Researcher: The target is a Xanthomonadaceae protein containing a protein-disulfide reductase DsbD domain. Its site consists mostly of strands and loops rich in nonpolar side chains.

Target: MKSLSRWIARCALLTAPLFVAPPPAQAAVTEADLLPVDQAFTPSATANSRESIALSWKIAPGYYLYRHRISVKSGQGFTAGELALPEGESKHDEFFGQVQIYRKQLQATLAGKAEPSLQTAVLQVQYQGCADAGVCYPPQRREIRVSLPNAQGGGAAALRIGQAHADLAP

Starting 85-residue minibinder: DDEEFERKMKKVRRFYRRQRRRGKLRGVTEKSFLLFYRFYIEVYRRAESEEERERLIEMFGRIGLRKADAELKERLRRLLRRFFQ

In silico complex, binder last:
């Protein structure tokens, strides 16, 4: 009759490790000196090629950039195309509603076309970000000069000049 | 012009200290508040549309707010507008 009354298992659930890490947000929300904007968000750019510029932001801990506030315009000689931005972290924001943000570092790629003789692309980069303490920096605008690699057709351009001379010379 | 700028910044500093005595702006130090005020007036001066100006005013009005505080928000908005008057 009572042959299986010991079906009650003693389950000691393994929940202890989950209580070791309280949410860090409570410890980060204090009165603090805010970084100068260029230390909070540090943009840079290098050319991957004459058609591709790598843009990078170093983002200080406790700061973030808005995805939708990043844009790039180019100066004369470089025609900017698509700015490829990675997907960011979703956030509800009191100013912009549902947005995506970046933390730590952002890498983006700007497609474009450089005129054959252009040696330096001049980019006007815009971005905006905030501190987790609830303070948003105003929009930033920075001019970044990017050295371009020599055109792969540098030999081809010289070859065309040589062809023109050959056509004139016997 | 430097003298006028410094006089205005003294008023901004007194504003910050007043709000701190009232328990406001607890998430922002005096140094950071003054730095942000300078950042905002520079961008405001370059704004090309009234919509952009109003957005800047709205953002500045939220500096240091952790909860809704309509009175402080309006005082902050007025503080930014007043620089250009």
């Amino acid at each position: 009759m009572k042959s299986l009354s010991r079906w009650i298992a003693r389950c000691a659930l393994l929940t202890a490790p989950l209580f070791v890490a309280p949410p860090p947000a409570q410890a980060a929300v204090t009165e603090a000196d805010l970084l100068p904007v260029d230390q909070a968000f540090t943009p840079s750019a290098t050319a991957n090629s004459r058609e591709s510029i790598a843009l990078s932001w170093k983002i200080a801990p406790g700061y973030y950039l808005y995805r939708h506030r990043i844009s790039v315009k180019s100066g004369q000689g470089f025609t900017a195309g698509e700015l490829a931005l990675p997907e960011g972290e979703s956030k509800h924001d009191e100013f912009f509603g549902q947005v995506q943000i970046y933390r730590k570092q952002l890498q983006a790629t700007l497609a474009g076309k450089a005129e054959p003789s252009l040696q330096t692309a001049v980019l006007q980069v815009q971005y905006q970000g905030c501190a987790d303490a609830g303070v948003c920096y105003p929009p930033q605008r920075r001019e970044i000069r990017v050295s371009l690699p020599n055109a792969q057709g540098g030999g081809a351009a010289a070859l065309r000049i040589g062809q023109a001379h050959a056509d004139l010379a016997p | 012009d430097d003298e006028e700028f410094e006089r205005k910044m003294k008023k901004v500093r007194r504003f910050y200290r007043r709000q701190r005595r009232r328990g406001k702006l607890r998430g922002v130090t005096e140094k950071s508040f003054l730095l942000f005020y300078r950042f905002y007036i520079e961008v405001y001066r370059r704004a090309e549309s009234e919509e952009e100006r109003e957005r800047l005013i709205e953002m500045f009005g939220r500096i240091g707010l952790r909860k809704a505080d309509a009175e402080l928000k309006e005082r902050l908005r007025r503080l930014l507008r007043r620089f250009f008057q």

Modeller: Every structure and effect on binding discussed here is computed, not measured.

Researcher: What does R to K at position 26 do?

Modeller: This binder loop arginine grazes target E31. Predicted affinity is essentially unchanged, so the start remains the current lead. Lysine finds no lasting partner, suggesting a peripheral position.

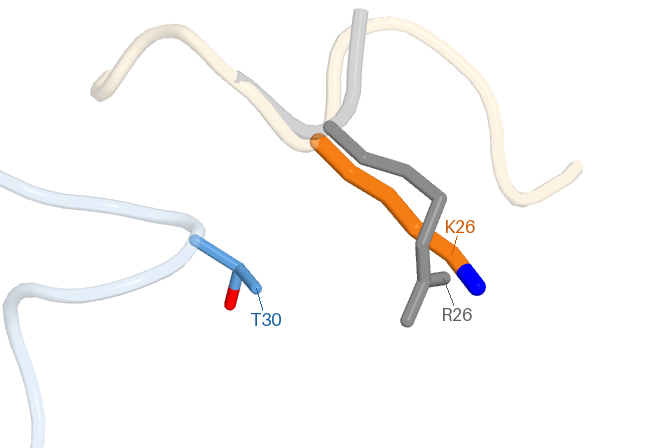
R to K at position 26 near target T30, with the old side chain gray, the new orange and target residues blue. Here and below, any dashes link polar atoms that lie close in one sampled model; the discussion ignores those that don't recur across predictions.

Researcher: And G to Y at position 64?

Modeller: The glycine, in helix 3, brushes target G134 and V135. The variant is inferior by the score and cannot be placed reliably; a ring may not fit here.

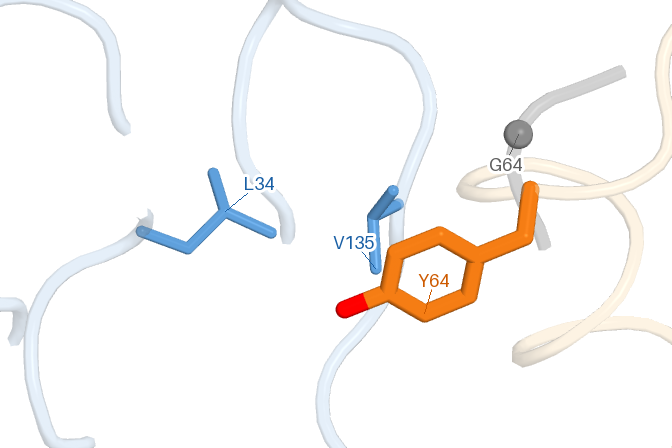
G to Y at position 64, overlaid on the earlier pose, with target L34 and V135.

Researcher: S to E at position 32?

Modeller: This helix 2 serine touches target L34 and hydrogen-bonds to its backbone. Predicted affinity is lower. No dependable pose emerges, but a charge plausibly suits this nonpolar spot poorly.

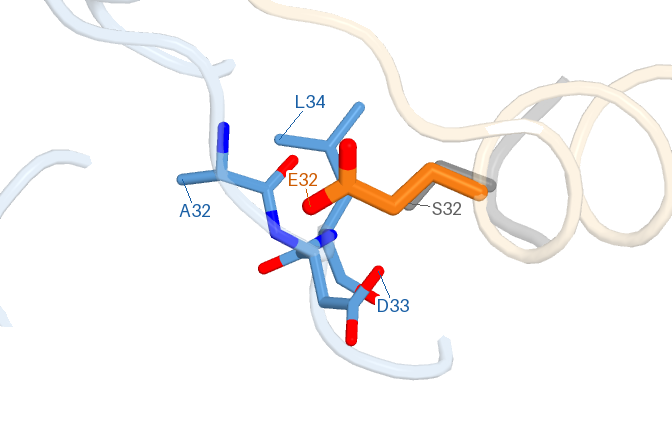
S to E at position 32, overlaid on the earlier pose, with target D33 and L34.

Researcher: F to Y at position 36, with V to A at 43?

Modeller: Both lie in helix 2: phenylalanine meets target L34 and V135 through Y137, valine P138. The score is about level, and neither is kept. Tyrosine gains a hydrogen bond to target C136's backbone but loses Y137, while alanine retains P138. Gains and losses may cancel.

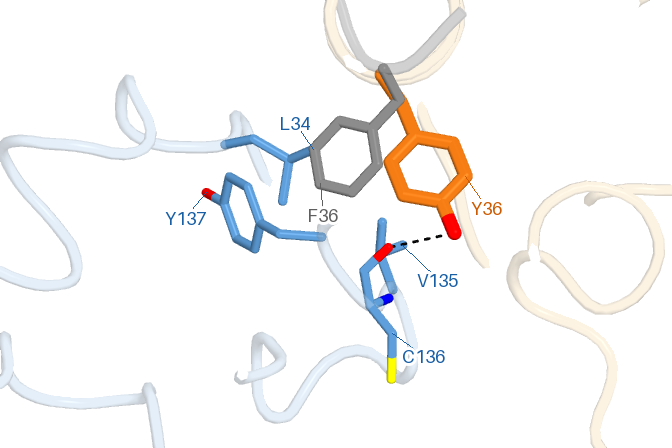
F to Y at position 36, with target C136 and Y137.

Researcher: L to F at position 65?

Modeller: This loop leucine has no stable target contact. The variant is far superior by the score and becomes the current lead. Phenylalanine rests against target V135, probably burying nonpolar surface that leucine misses.

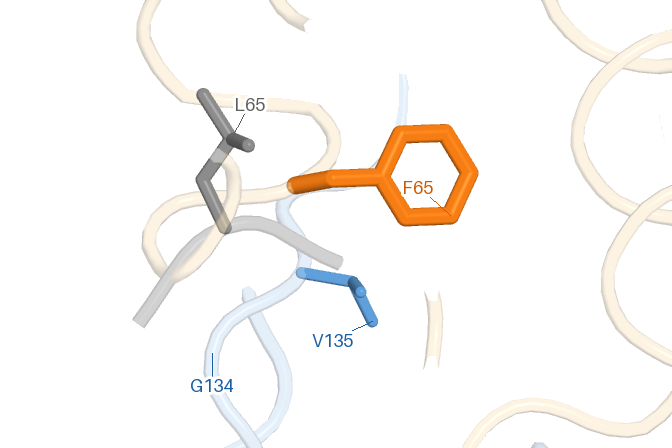
L to F at position 65 near target V135, with the old binder overlaid on the new pose.

Researcher: E to Q at position 58?

Modeller: The glutamate, in helix 3, skims target F95. The replacement is computed to be unfavorable. Glutamine holds no persistent contact; perhaps the negative charge matters.

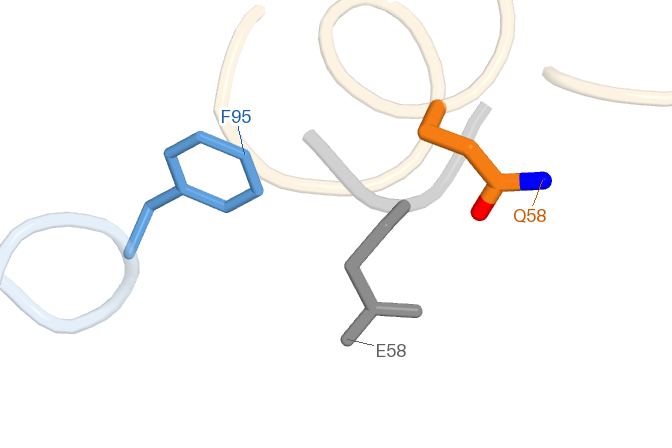
E to Q at position 58, with target F95.

Researcher: What about E to L there?

Modeller: Starting from the same light touch on target F95, predicted affinity is much lower. Leucine stays off the target, while binder I63 loses its backbone bond to target C136 and binder F65 leaves V135. Glutamate may support that region indirectly.

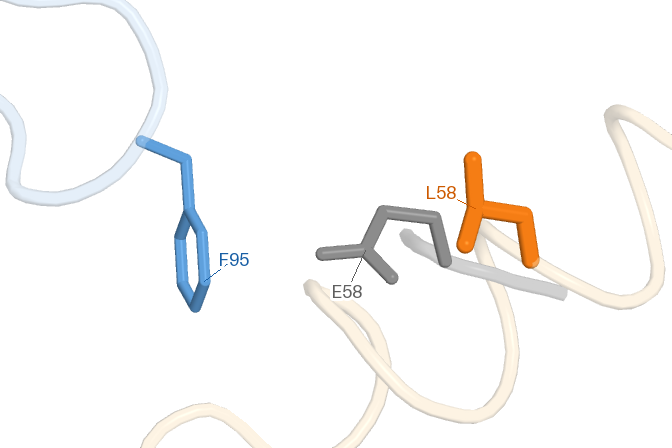
E to L at position 58, with target F95.

Researcher: M to L at position 59?

Modeller: This helix 3 methionine lies against target F95, Q128 and P139. By the model, the variant is much less likely to bind. Leucine misses Q128, suggesting that a longer, flexible chain fits better.

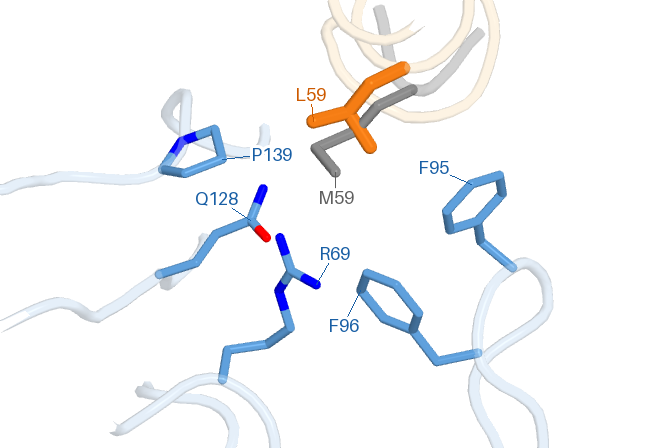
M to L at position 59, with target F95, Q128 and P139.

Researcher: F to Y at position 36, alone?

Modeller: Phenylalanine still meets target L34 and V135 through Y137. The variant is far inferior by the score. Tyrosine adds a hydrogen bond to target C136, but binder M59 loses target F95 and Q128. Accommodating the hydroxyl may disturb this lead, although the earlier paired variant tolerates it.

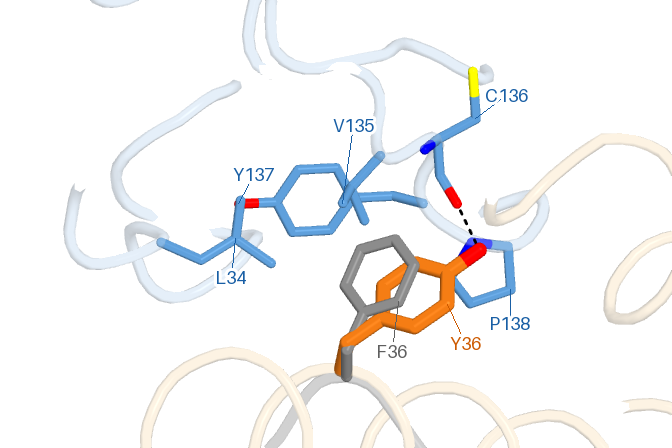
F to Y at position 36, with target V135, C136 and Y137.

Researcher: T to L at position 29, plus I to Y at 63?

Modeller: The loop threonine hydrogen-bonds to target D33; the helix 3 isoleucine touches F95 and C136, bonding backbone to backbone with the latter. Predicted affinity is much lower. Without a trustworthy pose or separate variants, neither replacement can be blamed.

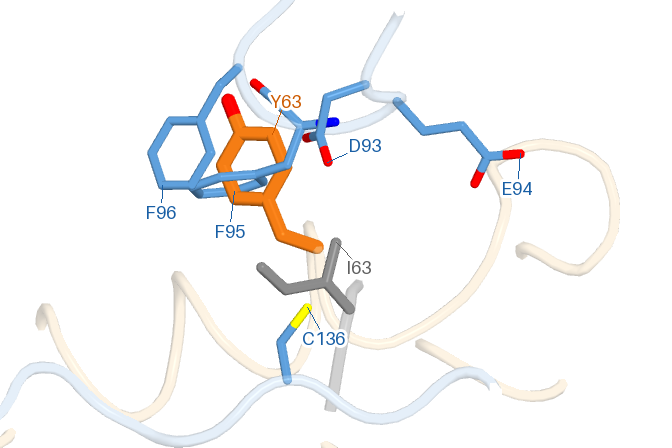
I to Y at position 63, overlaid on the earlier pose, with target F95 and C136.

Researcher: S to F at position 32, plus I to F at 63?

Modeller: Serine holds target L34, and isoleucine F95 and C136. The pair is computed to be favorable and joins the current lead. In a shifted pose, binder F32 covers target L34 and V135, while binder F63 nestles among target Y66, F95, F96, C130 and C136. Added nonpolar packing probably helps, though the credit cannot be divided.

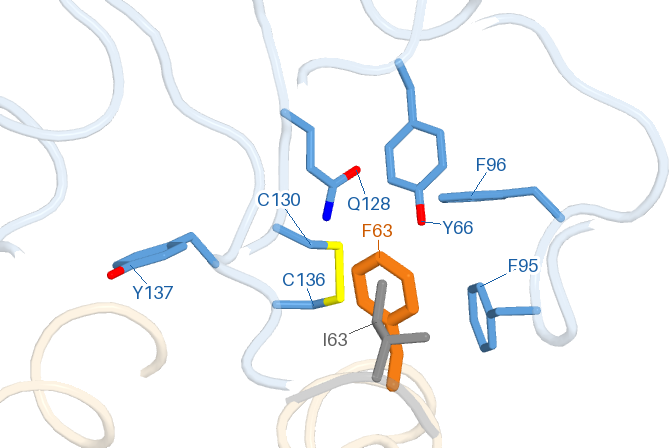
I to F at position 63 near target Y66, F95 and F96, with the old binder overlaid on the new pose.

Researcher: Y to W at position 40?

Modeller: This helix 2 tyrosine hydrogen-bonds to target C136's backbone and leans on Y137 and P138. The model makes binding less likely. Tryptophan reaches target P139, but the binder moves and the bond disappears, possibly because of the larger ring.

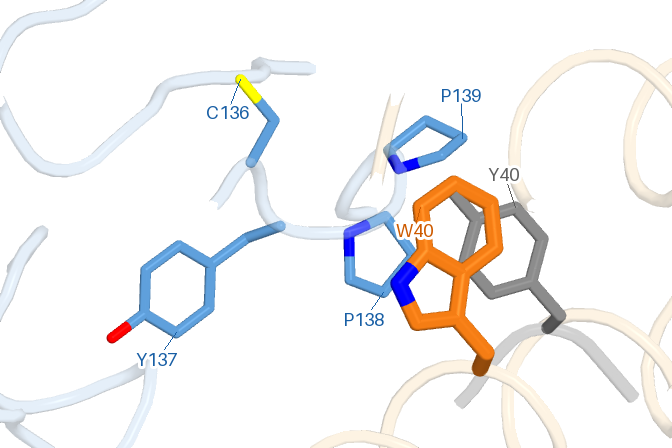
Y to W at position 40, with target C136 through P139.

Researcher: F to A at position 36, together with Y to W at 40?

Modeller: Phenylalanine spans target V135 through Y137, and tyrosine C136 through P138. This is computed to be strongly unfavorable. The pose changes and tryptophan makes the C136 bond, but alanine only grazes target L34 and V135, probably leaving a gap.

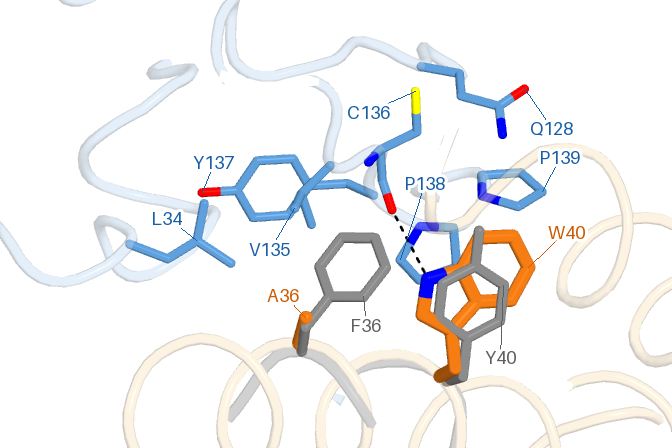
F to A at position 36 and Y to W at 40 near target V135 through P139, with the old binder overlaid on the new pose.

Researcher: F to I at position 36?

Modeller: The ring again starts against target V135 through Y137. Predicted affinity is far lower. Isoleucine loses C136, suggesting that a branched chain cannot substitute for the flat ring.

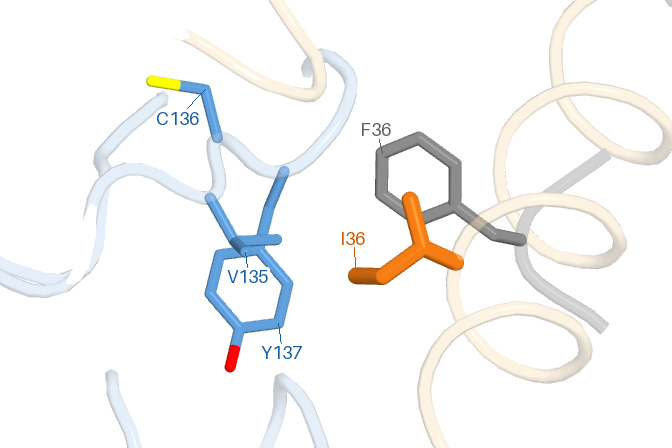
F to I at position 36, with target V135 through Y137.

Researcher: F to E at position 39?

Modeller: This helix 2 ring contacts target V37, Y137 and P138. The variant is more likely to bind, by the model, and becomes the current lead. Glutamate keeps only P138, while the pose shifts and binder K67 reaches target G134. Repositioning may help, but the contacts do not clearly explain the gain.

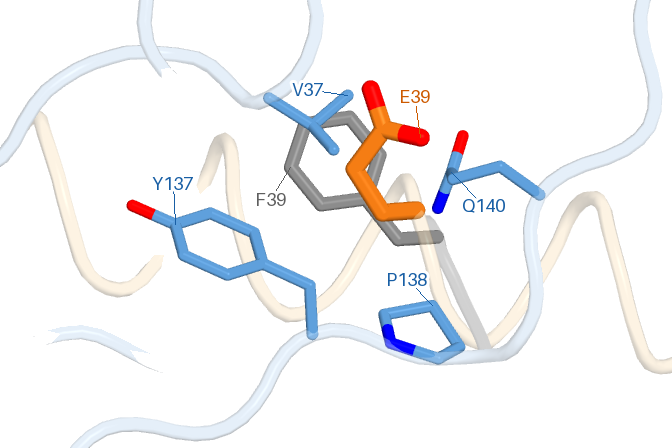
F to E at position 39, with target V37, Y137 and P138.

Researcher: F to Y at position 32?

Modeller: Phenylalanine now covers target L34, L35, V135 and Y137. By the score, the variant is far inferior. Tyrosine touches only target D33 and L34; its hydroxyl may drive the ring off the nonpolar patch.

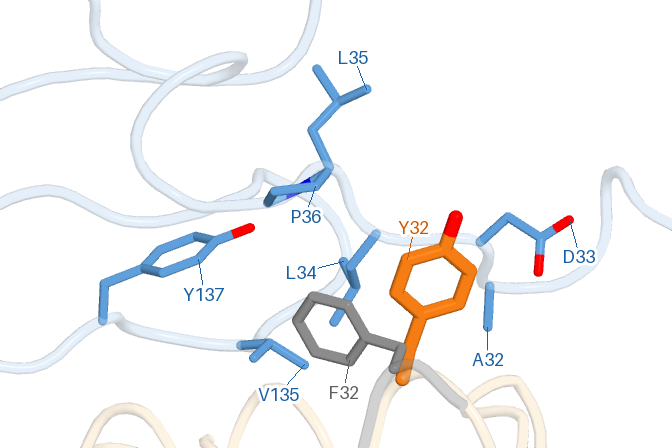
F to Y at position 32, with target D33, L34 and V135.

Researcher: And F to S at position 32?

Modeller: That removes the same ring from the same patch. Predicted affinity hardly moves, and the current lead keeps phenylalanine. Serine regains its backbone bond to target L34, while binder R20 and T29 engage target E31 and D33, apparently compensating for lost packing.

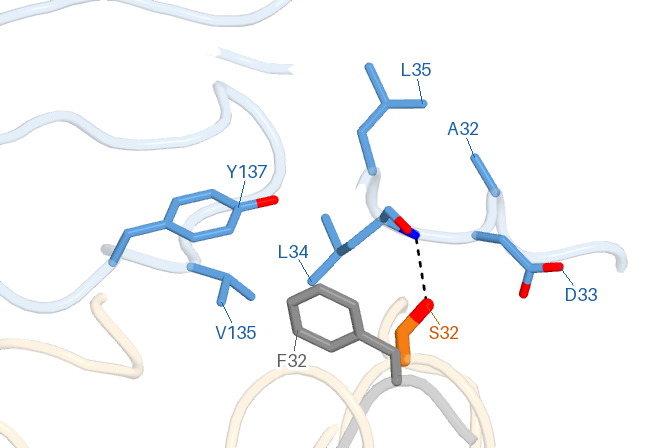
F to S at position 32, with target D33 and L34.

Researcher: G to M at position 27, with F to H at 65?

Modeller: The loop glycine brushes target E31 and L34, and phenylalanine rests on V135. Binding is much less likely, by the model. The binder shifts, and neither new residue keeps a contact. Losing the nonpolar ring may matter, but its effect is not isolated.

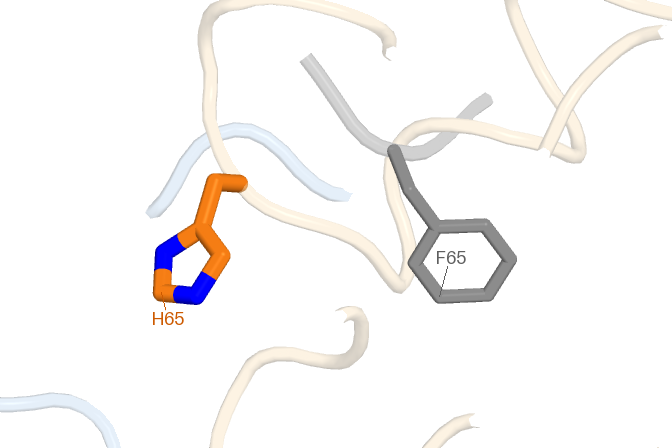
F to H at position 65, with the old binder overlaid on the new pose.

Researcher: Which design ranks highest overall?

Modeller: The one carrying phenylalanine at 32, 63 and 65 and glutamate at 39. Its interface is confidently modelled, and its predicted affinity is far higher than the start's.

Final sequence: DDEEFERKMKKVRRFYRRQRRRGKLRGVTEKFFLLFYREYIEVYRRAESEEERERLIEMFGRFGFRKADAELKERLRRLLRRFFQ

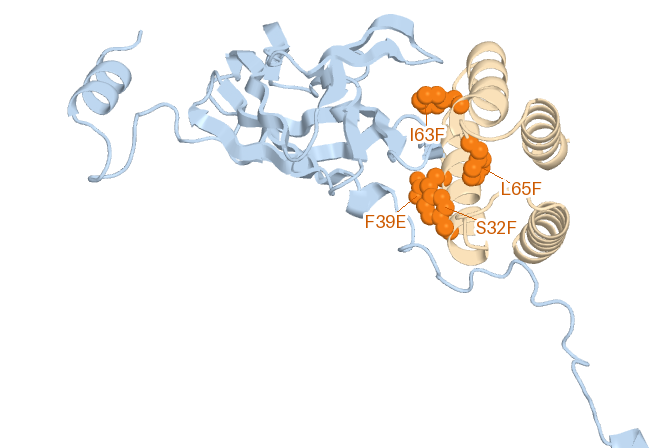
The final complex, with the target pale blue, the binder pale orange and changed side chains as orange spheres.

Researcher: What does this target want from a binder?

Modeller: The predictions favor aromatic packing around target V135 through P138: binder F36, F65, and Y40 with its hydrogen bond to target C136. They also favor flexible methionine at 59 and glutamate at 39 and 58, though contacts explain those glutamates poorly. Binder F63 fits the target's aromatic cluster, but its contribution is never isolated. Nearby, binder G64 and R66 bond to the target's backbone, and R66 forms a salt bridge with target D93.

Position 32 accepts phenylalanine or serine. The predictions discourage glutamate or tyrosine there, tyrosine at 64, tryptophan at 40, leucine at 59, and replacing F36 once F65 is present. Even one added hydroxyl can be costly on this nonpolar surface.